Mutating a helical minibinder against a Rotaria kinesin light chain

The target is a kinesin light chain from Rotaria, possibly a single domain of it: MGEYSKALSSYERSLEIQKIALPPNHPGFATSYHNIGLVYNNMGEYSKALSSYERSLEIQKIALPPNHPDLAASYNNIGSVYDDMGEYSKALPYYEKAQDIWKKALPTNHPHIALVKSNIDNVKKKM

The starting design is a minibinder of 64 residues: MSKEQRIERQAFLALLQTLREIYKKTGDEEIKEIAKEELKEFAEENGESLDTSELEELVDEIFQ

Backbone model:
């Protein structure tokens, strides 16, 4: 069995336990879905990665303020999936949303701001 | 260690952290038993065998 498959099994076990022990929309669910999305993206399972990230983002929007840096991380990662799929016109608005949030939440020289700027510039070139 | 092995280990550690957080919130000793089972299985998949005393010690340290 591959290491990605074992990783998914561990995160799904986490969700199973969380559903028994925690109320609906607890922030722990968002963390689990986000990590599942990362694994699926590394596997090239882009549709499943998007579904997982969107589930995570849904919970985060309930649990976090609108400019929380974790929201930006989720938007950047969704943008990255569309970017990897070659769907640049879909990727760009997600990266721009991540950039807007991080610029409000983080110091000007933060590495995340430089990263998302690079992602935006690269996507625009591919368009 | 490969990227895939690091991802697997990170996911396993996240599972243990989930169990720890629920134990701290609930005090449910069954959560410690689940953690012991998960540690035993993970160790066996990596060529190691942990006895009951070792598992209790590791879970107690992780859950402190």
């Amino acid at each position: 069995m591959g290491e990605y498959s074992k990783a998914l099994s561990s995160y799904e076990r986490s969700l199973e336990i969380q559903k028994i022990a925690l109320p609906p929309n607890h922030p722990g669910f968002a963390t689990s879905y986000h990590n599942i999305g990362l694994v699926y993206n590394n596997m090239g399972e882009y549709s499943k990665a998007l579904s997982s990230y969107e589930r995570s983002l849904e919970i985060q929007k309930i649990a976090l303020p609108p400019n929380h840096p974790d929201l930006a991380a989720s938007y950047n990662n969704i943008g990255s999936v569309y970017d990897d799929m070659g769907e640049y016109s879909k990727a760009l608005p997600y990266y721009e949303k991540a950039q807007d949030i991080w610029k409000k939440a983080l110091p000007t020289n933060h590495p995340h701001i430089a990263l998302v700027k690079s992602n935006i510039d690269n996507v625009k070139k591919k368009m | 260690m490969s990227k895939e092995q690091r991802i697997e280990r990170q996911a396993f550690l996240a599972l243990l952290q989930t169990l720890r957080e629920i134990y701290k919130k609930t005090g449910d000793e069954e959560i410690k038993e689940i953690a012991k089972e998960e540690l035993k299985e993970f160790a066996e998949e990596n060529g190691e065998s942990l006895d009951t005393s070792e598992l209790e010690e590791l879970v107690d340290e992780i859950f402190q």

The site is mostly helical. It runs along the target from Glu3 and Tyr4, past Lys6, Ala7, Tyr11, Arg13 and Ser14, to Ile17, Gln18 and Ala21, with Asn42 contributed from farther along the chain. Exposed charges thus lie among aromatic, aliphatic and small polar side chains. The binder lays its first helix along this surface, while its second helix reaches the target's Arg13 through Glu38.

Every structure and effect described here is predicted, and none rests on a binding measurement. Each design adds one mutation to the incumbent, meaning the best design so far, and is judged against it.

1. E30R, in the binder's second helix, is predicted to be advantageous. Neither the glutamate nor the arginine makes a lasting contact with the target, so the interface offers no direct explanation. The binder is acidic overall, and position 30 follows Asp28 and Glu29, so reversing its charge may relieve repulsion within the binder itself. Arg30 is carried forward.

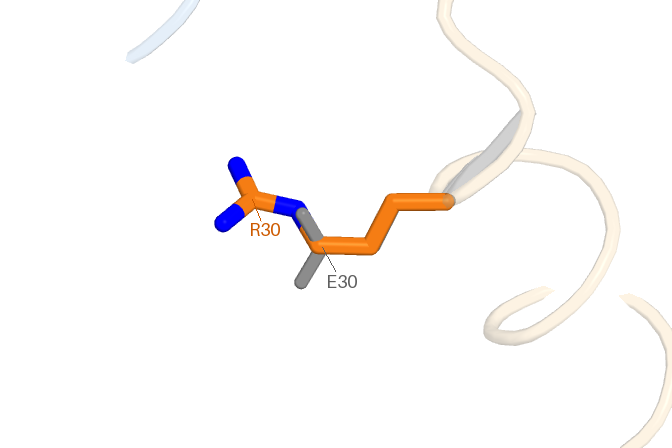
E30R, with the old side chain in gray and the new one in orange; target residues, blue in these close-ups, are too distant to be drawn here. Only one of the repeated predictions is pictured each time, with dashes for its possible hydrogen bonds; a bond that most other predictions lack is treated as absent in the text.

2. The T18I design scores far below the incumbent. Thr18, in the binder's first helix, rests against the target's Ser14 and Gln18, and with isoleucine there the binder can no longer be placed reliably on the target. Both side chains are beta-branched, but isoleucine is larger and has no hydroxyl. In this incumbent the extra bulk may be hard to fit between polar neighbours, although without a dependable complex that remains a guess. Thr18 stays.

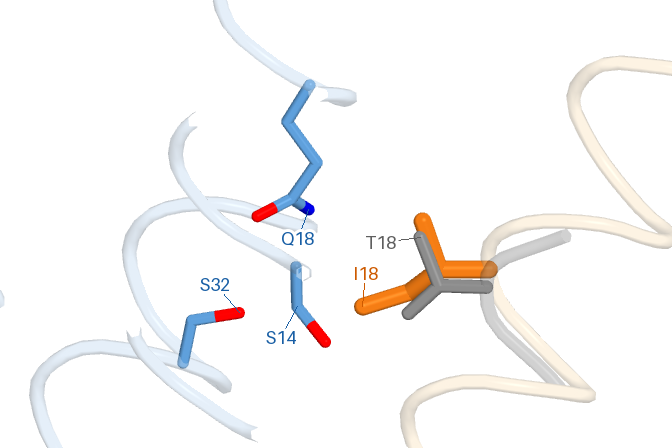
T18I, shown with Ser14, Gln18 and Ser32 of the target.

3. E45D shortens an acidic side chain in the second helix and is predicted to be tolerated, scoring level with the incumbent. Glu45 only grazes the target's Lys6, whereas Asp45 forms a salt bridge with it. The new ion pair brings no evident benefit, perhaps because charges at an exposed edge are already well served by water. The incumbent keeps Glu45.

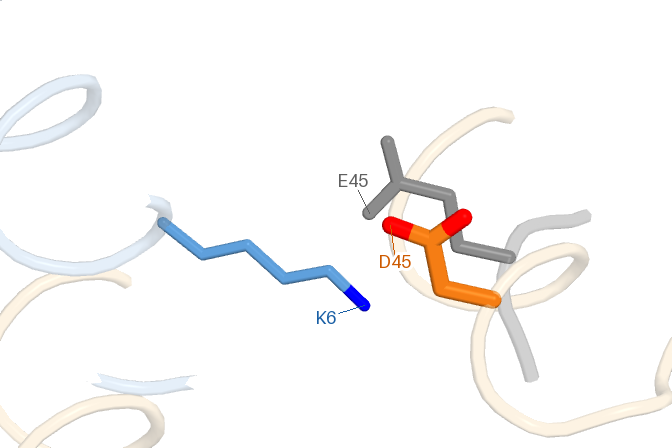
E45D beside the target's Lys6.

4. At the same position, E45W is predicted to be severely damaging. The glutamate's glancing contact with the target's Lys6 gives way to a complex whose arrangement is uncertain. Tryptophan removes the negative charge that aspartate preserved and adds a large ring system, and either change could be responsible. A position with little direct contact can evidently still be particular about its side chain. The mutation is dropped.

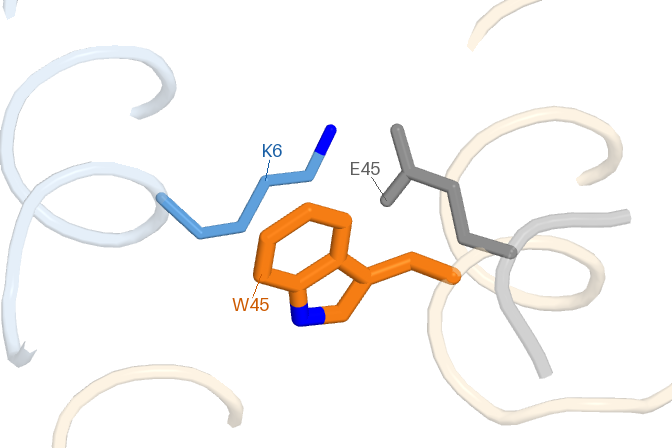
E45W, with Lys6 of the target drawn.

5. With I7T, in the first helix, the design scores below the incumbent. Ile7 lies against the target's Tyr4 and Asn42, while the threonine variant has no well-defined position on the target. Threonine keeps the beta branch but is shorter and polar, so it probably covers the tyrosine ring less well and puts a hydroxyl where hydrocarbon is better suited. Ile7 is retained.

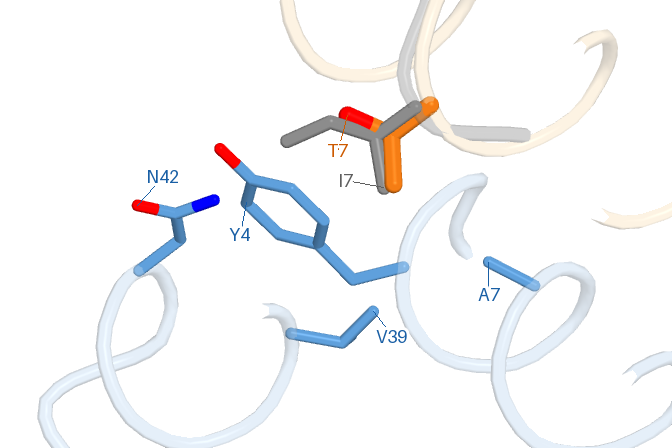
I7T among the target's Tyr4, Ala7, Val39 and Asn42.

6. L15F, in the middle of the first helix, is predicted to be damaging. Leu15 sits against the target's Arg13 and Ser14, and phenylalanine keeps those partners while also reaching Ile17. The wider reach does not make a better design, and the contacts alone do not say why. A rigid, flat ring may fit this space between the helices less comfortably than leucine does. Leu15 remains.

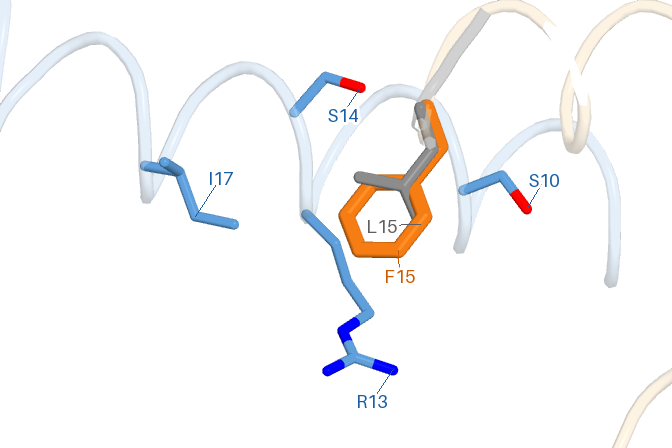
L15F, shown with target residues Ser10, Arg13, Ser14 and Ile17.

7. F42Y adds a hydroxyl to a ring in the second helix, and the design scores above the incumbent. Neither residue engages the target consistently, so any benefit is presumably indirect. Tyrosine could preserve the ring's packing within the binder while presenting a more polar edge to solvent. This design, carrying Arg30 and Tyr42, becomes the incumbent.

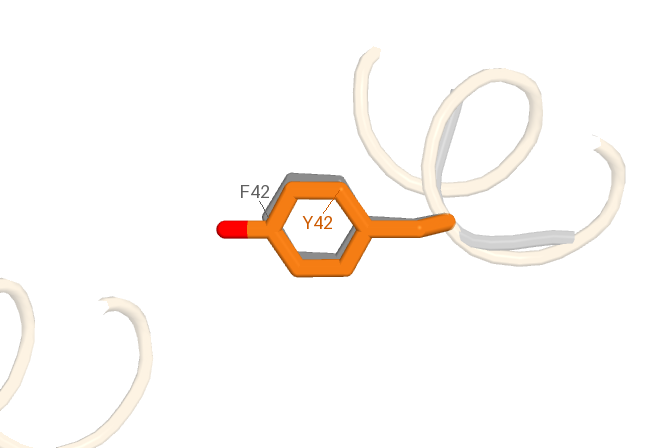
F42Y, with no target residue near enough to be drawn.

8. The neighbouring mutation E41K is predicted to be advantageous. Position 41 has no persistent partner on the target before or after, so again the contacts are silent. As with E30R, a positive charge replaces a negative one in the glutamate-rich second helix. Lys41 lies about a turn from the binder's own Glu37, Glu38, Glu44 and Glu45, and may stabilise the helix by pairing with some of them. It joins the incumbent.

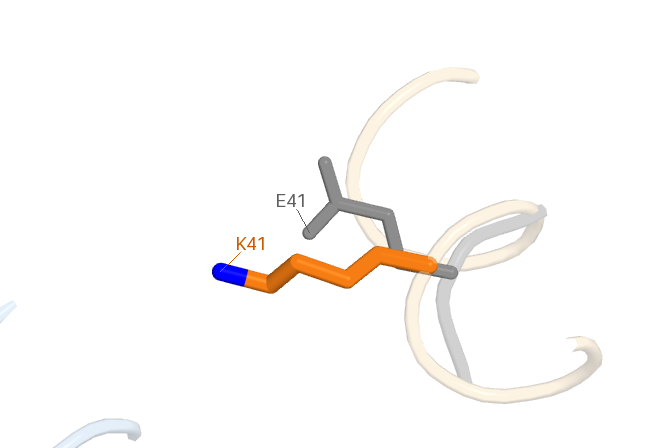
E41K, with no target residue within drawing distance.

9. I22G, late in the first helix, scores far below the incumbent. Ile22 nestles against the target's Ile17, Gln18 and Ala21, and once its side chain is gone the prediction no longer settles on a trustworthy binding mode. Loss of this largely hydrophobic contact is a likely cause. Glycine also tends to destabilise helices, however, and this mutation cannot separate the two effects. Ile22 is kept.

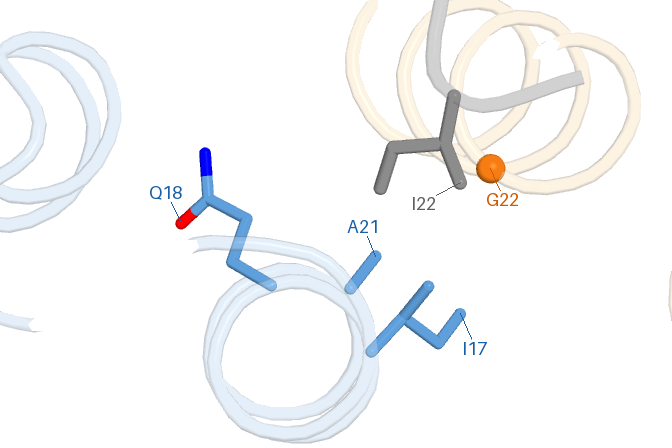
I22G opposite Ile17, Gln18 and Ala21 of the target.

10. At the other end of that helix, E4L is predicted to be strongly damaging. The binder's Glu4 lies across the target's Glu3 and Tyr4, whereas the leucine variant cannot be docked with confidence. Leucine might seem a natural partner for a tyrosine, and the old contacts do not explain the size of the loss. Glutamate may suit a partly exposed position better, and its charge is generally favourable in the first turn of a helix. Glu4 stays.

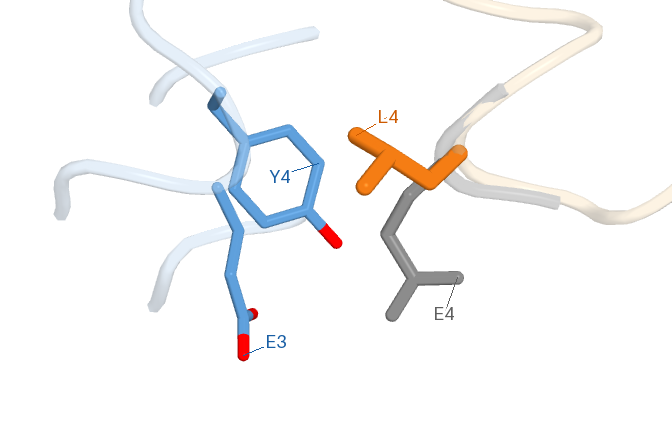
E4L with the target's Glu3 and Tyr4.

11. One turn along, E8A scores above the incumbent. The binder's Glu8 contacts the target's Glu3 and Lys6, which puts its carboxylate close to the like charge of Glu3. Alanine still touches Glu3 but gives up Lys6, and farther along the helix the binder's Thr18 loses its contact with the target's Ser14. Relief of charge repulsion, perhaps helped by alanine's preference for helices, appears to outweigh those losses. Ala8 is carried forward with Arg30, Lys41 and Tyr42.

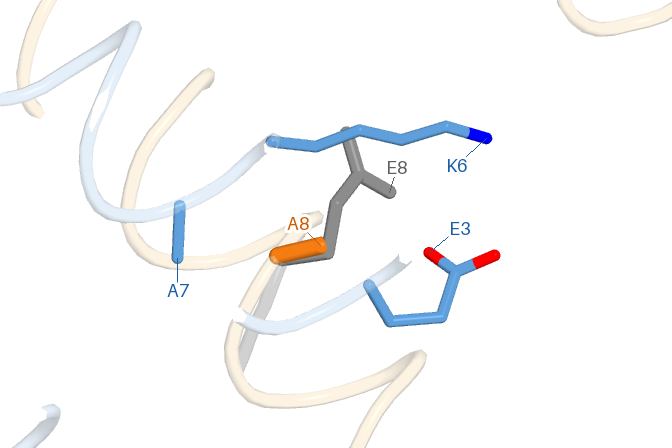
E8A, shown with Glu3, Lys6 and Ala7 of the target.

12. T18I, made now in the updated incumbent, is predicted to be tolerated, with no clear gain or loss. Here Thr18 contacts only the target's Gln18. Isoleucine reaches Ser14 as well, but the binder's Ile22 loses contact with the target's Ile17, so one change may offset the other. The same mutation is severely damaging in design 2, which suggests that room for isoleucine depends on the rest of the binder. F42Y, E41K and E8A have all entered since then, and none can be singled out as the cause. The incumbent retains Thr18.

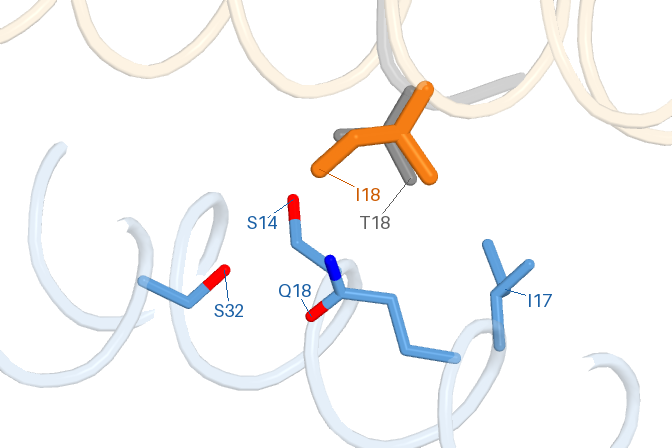
T18I among target residues Ser14, Ile17, Gln18 and Ser32.

13. E45D, repeated in this background, scores about the same as the incumbent. Glu45 again just brushes the target's Lys6, but this time the aspartate finds no stable partner. The mutation is neutral both with the salt bridge of design 3 and without it, which argues that this ion pair contributes little. Glu45 is left in place.

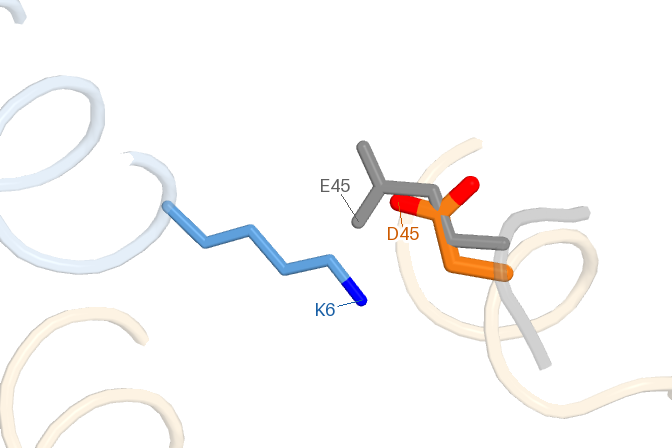
E45D and the target's Lys6.

14. Q5A, early in the first helix, is predicted to be neutral. Gln5 leans on the target's Glu3, which alanine scarcely reaches, and the binder's Ile7 also loses its contact with the target's Asn42. Neither loss shows in the outcome, so the glutamine seems to be a peripheral part of the interface. The incumbent is unchanged.

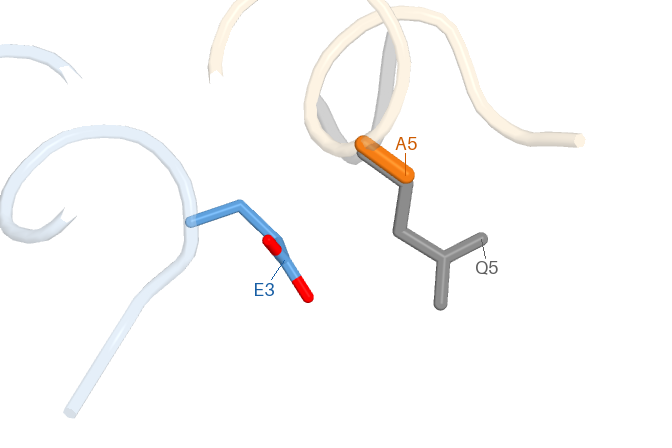
Q5A next to Glu3 of the target.

15. L19A trims a hydrophobic side chain in the first helix and is predicted to be advantageous. Leu19 presses against the target's Ile17, while Ala19 makes only marginal contact with it. Other binder residues gain, however: Thr18 recovers the target's Ser14, Ile22 reaches Leu22 in a target loop, and Ile34 of the second helix meets the target's Arg13. A reasonable reading is that leucine acts as a spacer, and that removing its bulk lets both helices settle more closely around the target's Ile17. Ala19 is adopted.

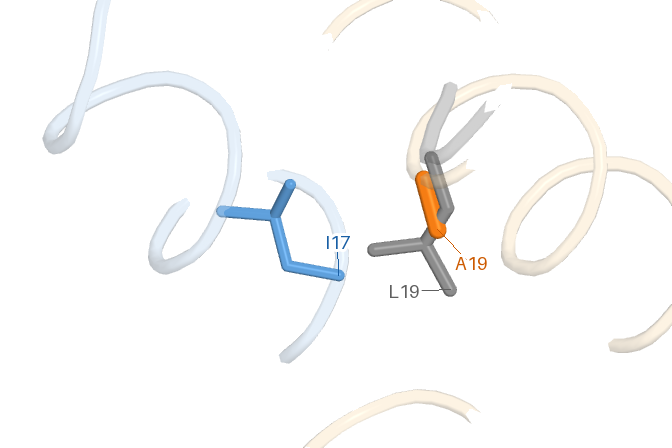
L19A, shown with the target's Ile17.

16. Q5A, now made alongside Ala19, scores on a par with the incumbent. As before, the glutamine's contact with the target's Glu3 dwindles to a light touch with alanine. The same result in two backgrounds supports the view that this contact is dispensable, though nothing is gained by removing it. Gln5 stays.

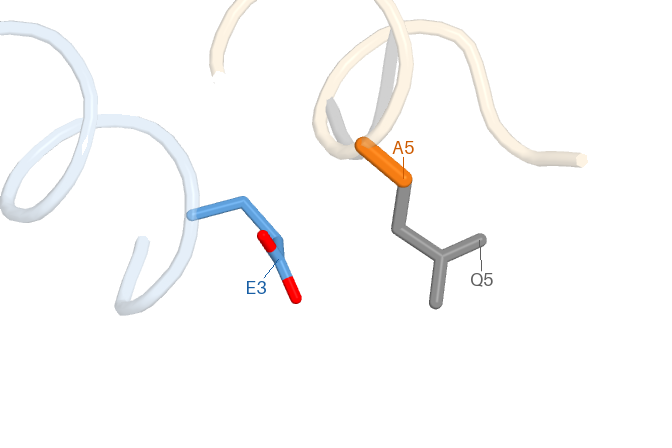
Q5A, with the target's Glu3 drawn.

The best design overall is design 15, which combines E8A, L19A, E30R, E41K and F42Y. It scores far above the starting design, and its interface is predicted with confidence.

Its sequence is: MSKEQRIARQAFLALLQTAREIYKKTGDERIKEIAKEELKKYAEENGESLDTSELEELVDEIFQ

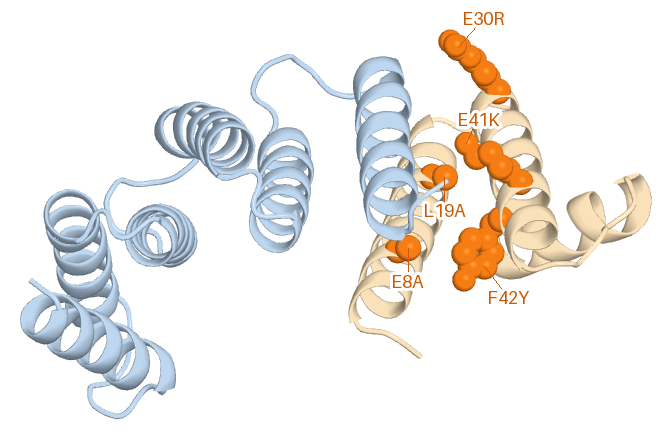
The whole final complex, with the target in pale blue, the binder in pale orange and the side chains that differ from the start as orange spheres.

Against this target, the predictions favor a binder whose first helix runs the length of the site. At one end, the binder's Lys3 hydrogen-bonds to the target's Asn42, Glu4 lies across the target's Glu3 and Tyr4, and Ile7 meets Tyr4 and Asn42. In the middle, the binder's Ala11 fits against Ala7 and Tyr11, and its Leu15 against Ser10 and Arg13. At the far end, the binder's Thr18 contacts Ser14, Ile17 and Gln18, while its Ile22 covers the target's hydrophobic Ile17, Ala21 and Leu22. The second helix closes in from the side, with Ile31 and Ile34 on the target's Ile17, and with Glu37 and Glu38 forming salt bridges to Arg13. These second-helix residues, like Lys3 and Ala11, are never mutated, so their importance is inferred from the model alone.

The favored side chains are aliphatic at binder positions 7, 15 and 22, with glutamate at 4 and either acidic residue at 45. Alanine is preferred at 8, where glutamate faces a like charge, and at 19, where leucine seems to obstruct its neighbours. Position 5 accepts glutamine or alanine, and threonine is the safer choice at 18, since isoleucine is tolerated in only one of two backgrounds. Away from the interface, the predictions favor Arg30, Lys41 and Tyr42, possibly for their effects on the binder itself. They argue against leucine at 4, threonine at 7, glycine at 22, and the aromatic replacements phenylalanine at 15 and tryptophan at 45. An added contact is no guarantee of a better design here, and the modelled interface gains from shedding an ill-placed charge and some apparent excess bulk while keeping its hydrophobic anchors.